# Fitting a nanobody to an arginine-rich site on a Bacteroidaceae repressor

The most distinctive residue of this site is an arginine on one of the target's helices, with nonpolar side chains and a glutamate further along and other arginines nearby. The target is a transcriptional repressor from Bacteroidaceae, possibly just one domain of it, and the binder is a 113-residue nanobody (VHH).

Target sequence: MKTEDYSPILESAGIRPTSTRLLIYEAITRNSDTFSLSTLERQLDSIDKSVIFRTLVLFHEHHLIHSVDDGSGSHKYCICHNHGHCHEEEAHCHFYCEICQNTYCLNEDLIPHIELPEGFTARKVNYIVKGICAKCAAKHSV

Starting nanobody: QVQLQESGGGLVQPGGSLRLSCAASGTIASILEIGWYRQAPGKERELVASIFGSGNTYYAESVEGRFTISRDNVKNTLYLQMNSLKPEDTAMYYCRDEDYESWGQGTQVTVSS

The two are predicted to dock like this:
């Protein structure tokens, strides 16, 4: 049942699935929600930083990952669940935990509808919730 | 498979300029990332610069601000403009198709007074 073949995902995004690209994509999937270049560097200590960075540029350009603006100032990425169909004008919903500083990708269906004034056109919606995640809240529940 | 042929190397004085060319036998526009590497005698090959299909570029720290990578999809050619050349830039320069991991034959750049 459990078969990890990421080649079709890369191919459908128009990316030739080299062994290095597959290793980096696999590492990305092991992160729960968001990741940074430094996180991948620690996970992939045998792969040069410039190779990891250039692979992230490629994945971003082909909509396999997207940049996360969680208001923290840290540059983070999230995997695109649409497998190459994540466009820049799509709405994104994120939760930033003020205790552990993790950022979670939430379902964009949670973003409320916003009516704009006449003549205004939305190009991008970035909905950010800041607070305390379930993991950190559980440490204080007793 | 795309074949690559470098040209434009030569002997130049410190502070001088050279422009390297890499002609492709196939369609360079279909290559998602293509780049320039160099290898000095007794050293490992190192990435100098790369360019993506989008036009985004990457430069090694040692050459940033001095070198400019570009490609012409109509002429099917990759370029490396090298300015403010230093003796430590002396190396054999190769272009590489990152998708198929294929190399050109190389062109020698020598910077000496």
């Amino acid at each position: 049942m459990k078969t990890e073949d990421y080649s079709p995902i890369l191919e459908s995004a128009g990316i030739r699935p080299t062994s290095t690209r597959l290793l980096i994509y696999e590492a990305i999937t092991r992160n729960s929600d968001t990741f940074s270049l430094s996180t991948l560097e620690r996970q992939l200590d045998s792969i040069d930083k410039s190779v990891i960075f250039r692979t992230l540029v490629l994945f971003h350009e082909h909509h396999l990952i997207h940049s996360v603006d969680d208001g923290s100032g840290s540059h983070k990425y999230c995997i695109c669940h649409n497998h190459g169909h994540c466009h820049e004008e799509e709405a994104h919903c994120h939760f930033y935990c003020e205790i552990c500083q993790n950022t979670y990708c939430l379902n964009e269906d949670l973003i409320p509808h916003i009516e704009l004034p006449e003549g205004f056109t939305a190009r991008k919606v970035n909905y950010i919730v800041k607070g305390i995640c379930a993991k950190c809240a559980a440490k204080h529940s007793v | 498979q795309v074949q690559l042929q470098e040209s434009g190397g030569g002997l130049v004085q410190p502070g001088g300029s050279l422009r390297l060319s890499c002609a492709a036998s196939g369609t360079i526009a279909s290559i998602l990332e293509i780049g320039w590497y160099r290898q000095a005698p007794g050293k490992e090959r190192e990435l100098v610069a790369s360019i993506f299909g989008s036009g985004n570029t990457y430069y090694a720290e040692s050459v940033e601000g001095r070198f400019t990578i570009s490609r012409d999809n109509v002429k099917n050619t990759l370029y490396l403009q090298m300015n403010s050349l230093k003796p430590e830039d002396t190396a054999m320069y190769y272009c590489r198709d990152e998708d198929y991991e294929s190399w050109g034959q190389g062109t020698q750049v020598t910077v000496s007074s």

Nothing here is measured in a lab: the structures are predicted, and each effect is judged by how a model rates the interface. Nanobody residues are numbered straight along the chain, without an antibody numbering scheme. Each mutant is made from and compared with the current lead, meaning the best design so far.

## 1. Aspartate in place of Glu33

The binder's Glu33, in CDR1, lies against that arginine, the target's Arg54, and forms a salt bridge with it. Aspartate keeps the charge but is one carbon shorter.

Predicted binding worsens sharply. The model finds no convincing placement for the mutant, so there are no new contacts to inspect. In this starting design, the shorter side chain may have trouble reaching the arginine.

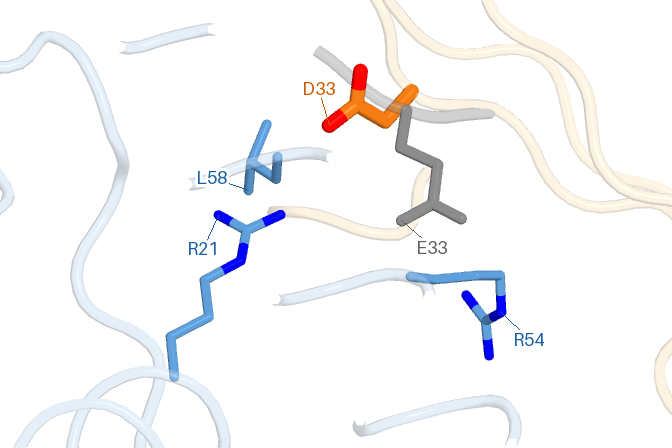
Aspartate in place of Glu33, laid onto the lead's pose near the target's Arg21, Arg54 and Leu58, with the old side chain gray, the new one orange and target residues blue. Throughout, dashed lines are the polar contacts of just the one model drawn; the text counts only contacts that most of the models share.

## 2. Aspartate in place of Glu33, arginine in place of Ser54

The same change to the Arg54 salt bridge is paired with one in CDR2, where the binder's Ser54 hydrogen-bonds to the target's Glu61.

Compared with the current lead, the pair produces much looser predicted binding, with no reliable pose. Arginine could in principle pair with Glu61, but it brings no evident rescue. Its own effect is unclear, since the aspartate alone already causes a large drop.

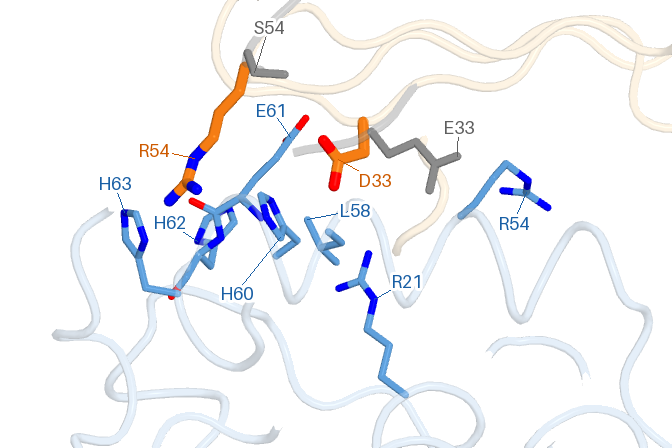
Both mutations laid onto the lead's pose, near target residues including Arg54 and Glu61.

## 3. Aspartate in place of Tyr58

The binder's Tyr58, in CDR2, rests against the target's Ser50, Phe53 and Arg54.

Aspartate here renders the binder far less potent at binding in the prediction, and its position becomes uncertain. An acid near an arginine looks attractive, but a small carboxylate probably cannot replace the broad packing surface of a ring.

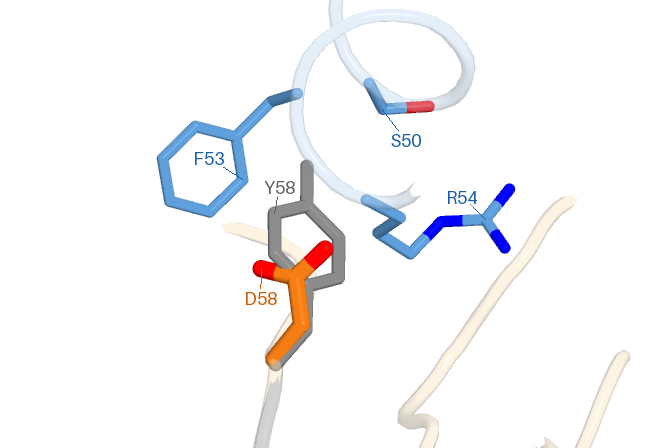
Aspartate in place of Tyr58, laid onto the lead's pose beside the target's Ser50, Phe53 and Arg54.

## 4. Asparagine in place of Glu33, phenylalanine in place of Tyr58

Both of these binder residues touch the target's Arg54. Asparagine removes the charge of Glu33, while phenylalanine keeps the ring of Tyr58 without its hydroxyl.

Modelled binding falls a long way, and no dependable pose emerges. Losing the salt bridge is a plausible cause, although the mutations are not separated here.

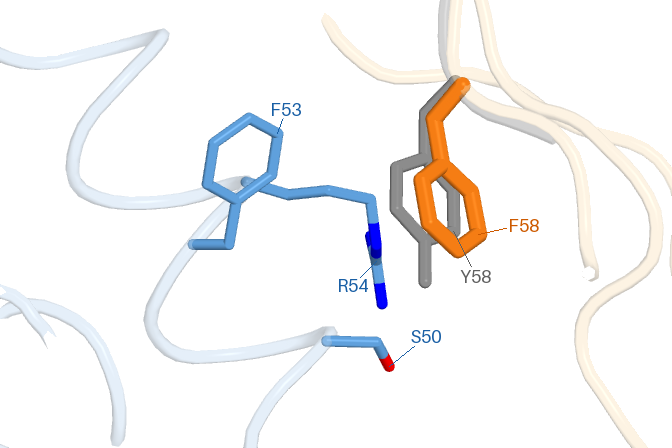
Phenylalanine in place of Tyr58, laid onto the lead's pose beside the target's Ser50, Phe53 and Arg54.

## 5. Serine in place of Leu32, histidine in place of Glu33

The binder's Leu32 nestles against the target's Ile15, Leu58 and His62, next door to the salt bridge between Glu33 and Arg54.

Against the current lead, this mutant gives much weaker computed binding and cannot be placed with confidence. Serine offers little nonpolar surface and histidine no negative charge, so either could be responsible.

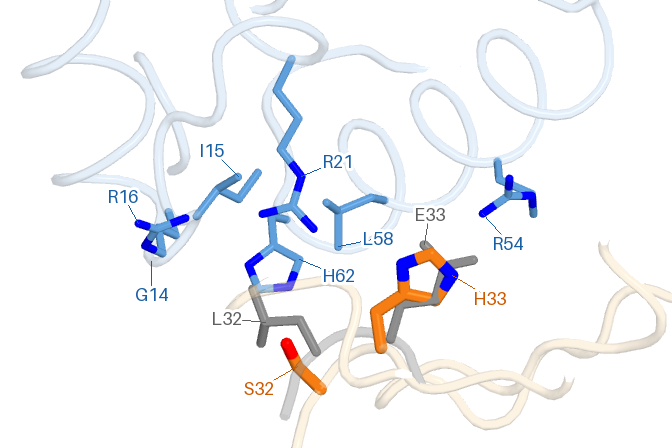
Serine at 32 and histidine at 33, laid onto the lead's pose near target residues including Ile15, Arg54, Leu58 and His62.

## 6. Aspartate in place of Glu33, phenylalanine in place of Tyr58

Both mutations are conservative. They alter the binder's acid facing the target's Arg54, and its ring lying on Ser50, Phe53 and Arg54.

Together they leave the binder far less potent by prediction, again without a trustworthy pose. On this background, phenylalanine apparently does not make up for the shortened acid.

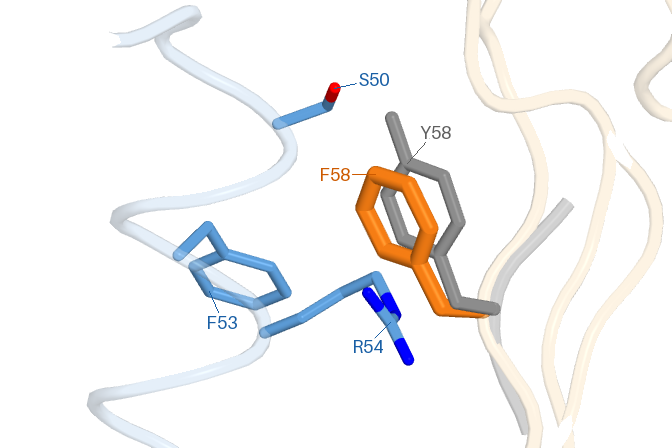
Phenylalanine in place of Tyr58, with the target's Ser50, Phe53 and Arg54.

## 7. Aspartate in place of Leu32, leucine in place of Phe52

The binder's Leu32 touches the target's Ile15, Leu58 and His62. Its Phe52, in CDR2, lies along the helix against Arg54, Val57, Leu58 and Glu61.

Predicted binding drops steeply, and the model settles on no clear arrangement. Putting a charge against nonpolar residues is probably costly, as is shrinking the side chain on the helix, but their shares are unknown.

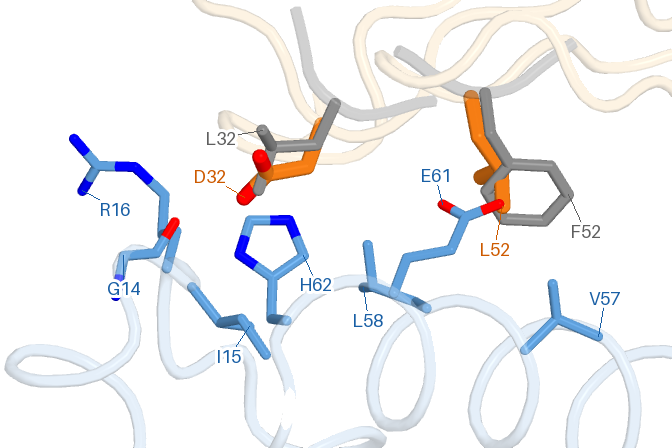
Aspartate at 32 and leucine at 52, near target residues including Ile15, Val57, Leu58 and His62.

## 8. Leucine in place of Phe52, alanine in place of Tyr58

This removes the binder's rings covering the target helix from Ser50 to Glu61.

The result is looser predicted binding than the current lead's. The nanobody also adopts a different pose, with Leu52 against the target's Ser67, Asp69 and His75, and Ala58 against His75. The move suggests that the rings help hold it at the original site.

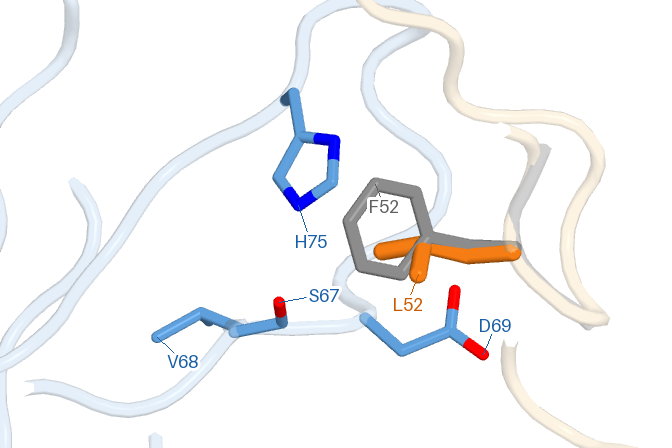
Leucine in place of Phe52 near the target's Ser67, Val68, Asp69 and His75, with the old binder laid onto the new pose.

## 9. Aspartate in place of Gly55

The binder's Gly55 makes no consistent contact with the target. It sits in CDR2 between Ser54 and Asn56, which both hydrogen-bond to the target's Glu61.

This mutation renders the binder more potent in the prediction, and the mutant becomes the current lead. Asp55 has no lasting target contact either, but the binder's Ser54 gains a backbone hydrogen bond to Glu61. Meanwhile, the binder's Leu47 and Glu98 lose their packing and salt bridge, respectively, with the target's Arg54, and Tyr58 leaves the target's Phe53.

The contacts alone do not explain the gain. One possibility is that aspartate steadies the CDR2 turn in a shape that suits Glu61.

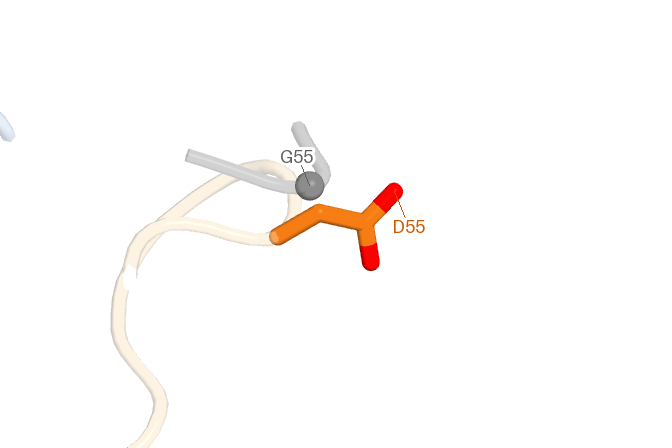
Aspartate in place of Gly55, with no target residue close enough to draw.

## 10. Asparagine in place of Ser54, arginine in place of Tyr58

In the lead carrying Asp55, the binder's Ser54 bonds to the target's Glu61, and Tyr58 rests on Ser50 and Arg54.

Computed binding worsens greatly, with no credible pose. The new arginine may be repelled by the target's Arg54, and asparagine may not reproduce serine's hydrogen-bond geometry.

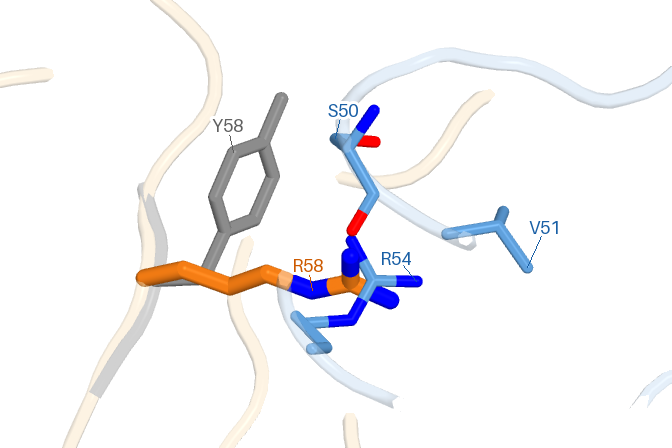
Arginine in place of Tyr58, laid onto the lead's pose beside the target's Ser50, Val51 and Arg54.

## 11. Serine in place of Gly53, aspartate in place of Ser54

The binder's Gly53 only grazes the target's Leu58 and Glu61, while its Ser54 hydrogen-bonds to Glu61.

Relative to the current lead, the pair produces far looser modelled binding. Ser53 makes no persistent contact, and Asp54 puts a negative charge close to Glu61. Trading hydrogen bonds for repulsion is the likeliest explanation, though Ser53 may contribute. The contacts lost in mutant 9 all return, so regaining them is evidently not enough.

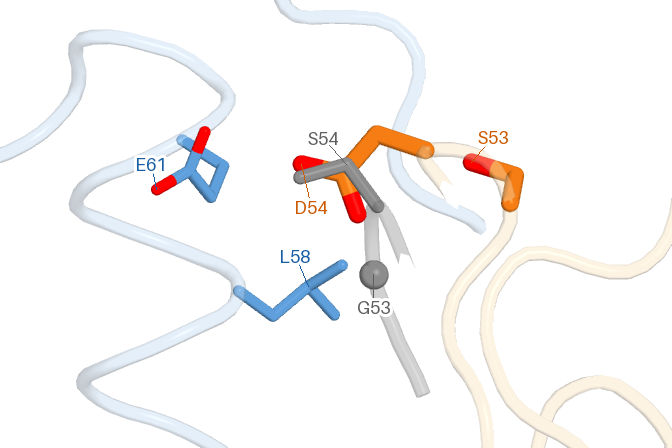
Serine at 53 and aspartate at 54, beside the target's Leu58 and Glu61.

## 12. Tyrosine in place of Leu32, tyrosine in place of Asp99

In this lead, the binder's Leu32 touches the target's Ile15 and His62. Its Asp99, in CDR3, forms a salt bridge with Arg21 and a backbone hydrogen bond with Arg16.

The tyrosines make the binder much less potent in the model, which cannot dock it reliably. Position 99 loses its charge, and the ring at 32 may be too large. Either could account for the drop.

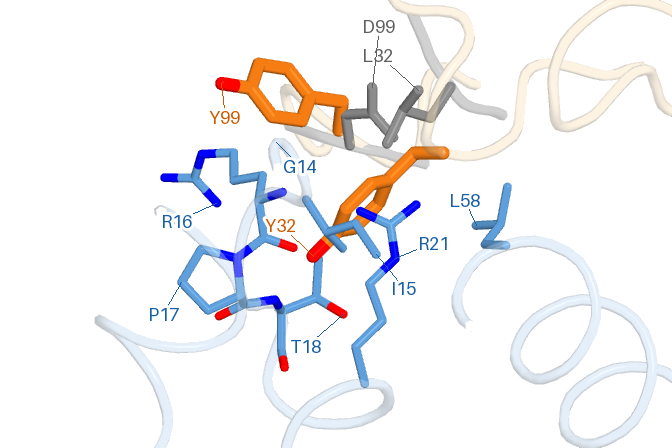
Tyrosines at 32 and 99, laid onto the lead's pose near target residues including Ile15, Arg16 and Arg21.

## 13. Histidine in place of Asn56, phenylalanine in place of Tyr58

The binder's Asn56 hydrogen-bonds to the target's Glu61, and Tyr58 lies against Ser50 and Arg54.

Predicted binding holds about level, so the lead is unchanged. His56 keeps the bond to Glu61 and adds packing on Val57, while Phe58 touches the same residues as the tyrosine. This suggests that the hydroxyl at 58 is dispensable and that 56 accepts another hydrogen-bond donor.

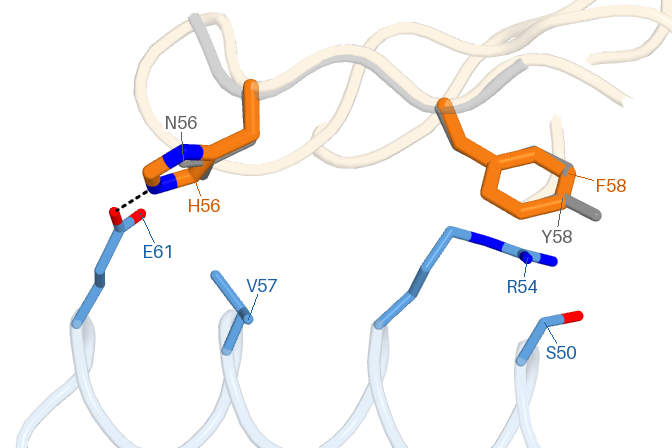
Histidine at 56 and phenylalanine at 58, with the target's Ser50, Arg54, Val57 and Glu61.

## 14. Aspartate in place of Glu33, phenylalanine in place of Tyr58

The pair from mutant 6 returns, now on a binder carrying Asp55. Here Glu33 forms a salt bridge with the target's Arg54, and Tyr58 touches Ser50 and Arg54.

Compared with the current lead, it produces tighter predicted binding, and both mutations are carried forward. Asp33 keeps the salt bridge and also packs against Arg54, while Phe58 retains only its contact with Ser50.

Neither mutation can be credited alone. However, this mutant differs from mutant 6 only at position 55, so that residue decides how the pair fares in the model. It may seat the nanobody so that a shorter acid fits against the arginine.

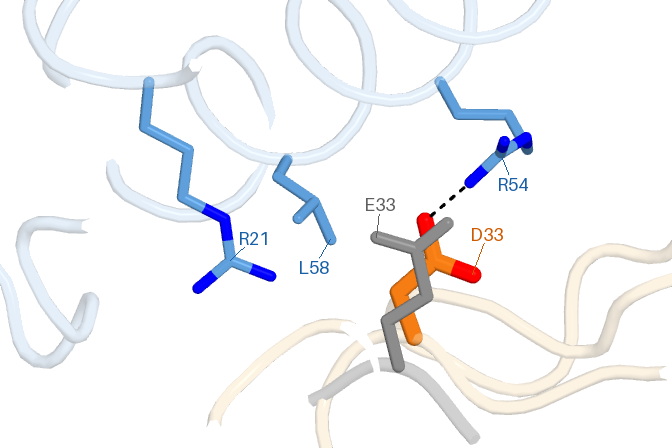
Aspartate in place of Glu33, with the target's Arg21, Arg54 and Leu58.

## 15. Glutamate in place of Tyr100

The binder's Tyr100, in CDR3, leans on the target's Arg16.

Glutamate renders the binder neither clearly more nor less potent in the prediction, and it is not kept. Glu100 forms a salt bridge with Arg16, which seems to be worth about as much as the packing it replaces.

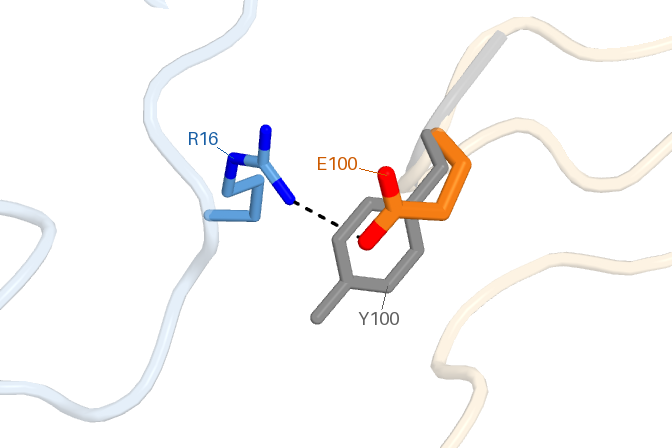
Glutamate in place of Tyr100, beside the target's Arg16.

## 16. Phenylalanine in place of Leu32, leucine in place of Gly53

The binder's Leu32 sits against the target's Ile15, Leu58 and His62, and Gly53 just brushes Leu58 and Glu61.

Modelled binding worsens severely, leaving no well-defined pose. Both mutations add bulk near the target's Leu58, so crowding is plausible. The loop may also need glycine's backbone flexibility.

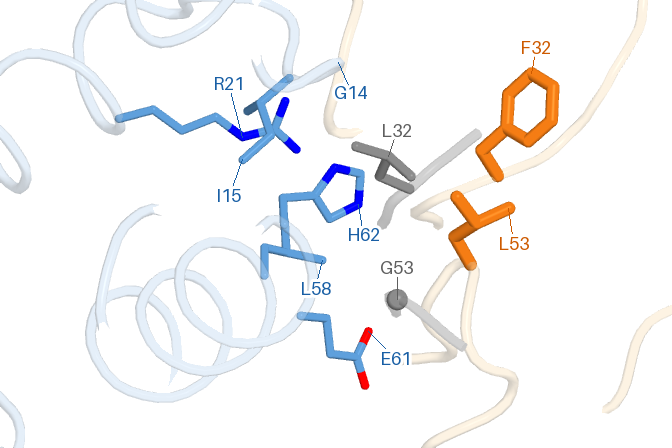
Phenylalanine at 32 and leucine at 53, laid onto the lead's pose near target residues including Ile15, Leu58, Glu61 and His62.

## The best design and what this target wants

Mutant 14 is the best overall, with aspartate in place of Glu33 and Gly55, and phenylalanine in place of Tyr58. Its predicted binding is far better than the starting nanobody's, although confidence in the interface is only moderate.

Final sequence: QVQLQESGGGLVQPGGSLRLSCAASGTIASILDIGWYRQAPGKERELVASIFGSDNTFYAESVEGRFTISRDNVKNTLYLQMNSLKPEDTAMYYCRDEDYESWGQGTQVTVSS

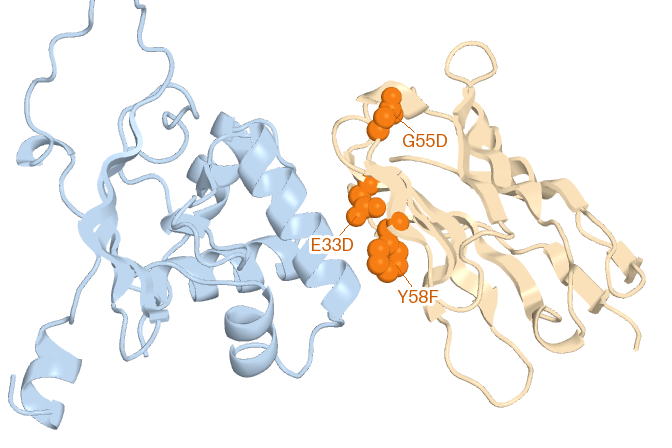
The final complex, with the target pale blue, the binder pale orange and the side chains that differ from the start as orange spheres.

The predictions favor acids facing the target's arginines: binder position 33 against Arg54, and Asp99 against Arg21. At binder position 100, tyrosine and glutamate serve about equally against Arg16, and the neighbouring Glu101 rests on the target's Thr18.

They also favor well-fitted nonpolar side chains. The binder's Leu32 meets the target's Ile15, Leu58 and His62, its Phe52 ends up on the target's Phe53, Arg54 and Val57, and an aromatic ring at 58 covers Ser50. The target's Glu61 is best served by hydrogen-bond donors, serine at binder position 54 and asparagine or histidine at 56. Aspartate at 55 helps without steadily touching the target, and the Asp33 and Phe58 pair is favored only with it present.

The predictions argue against removing the charge at binder position 33 or 99, losing the rings at 52 and 58, putting an acid at 54, or replacing Leu32 or Gly53. Most of these warnings come from double mutants, so they are less certain for any single position.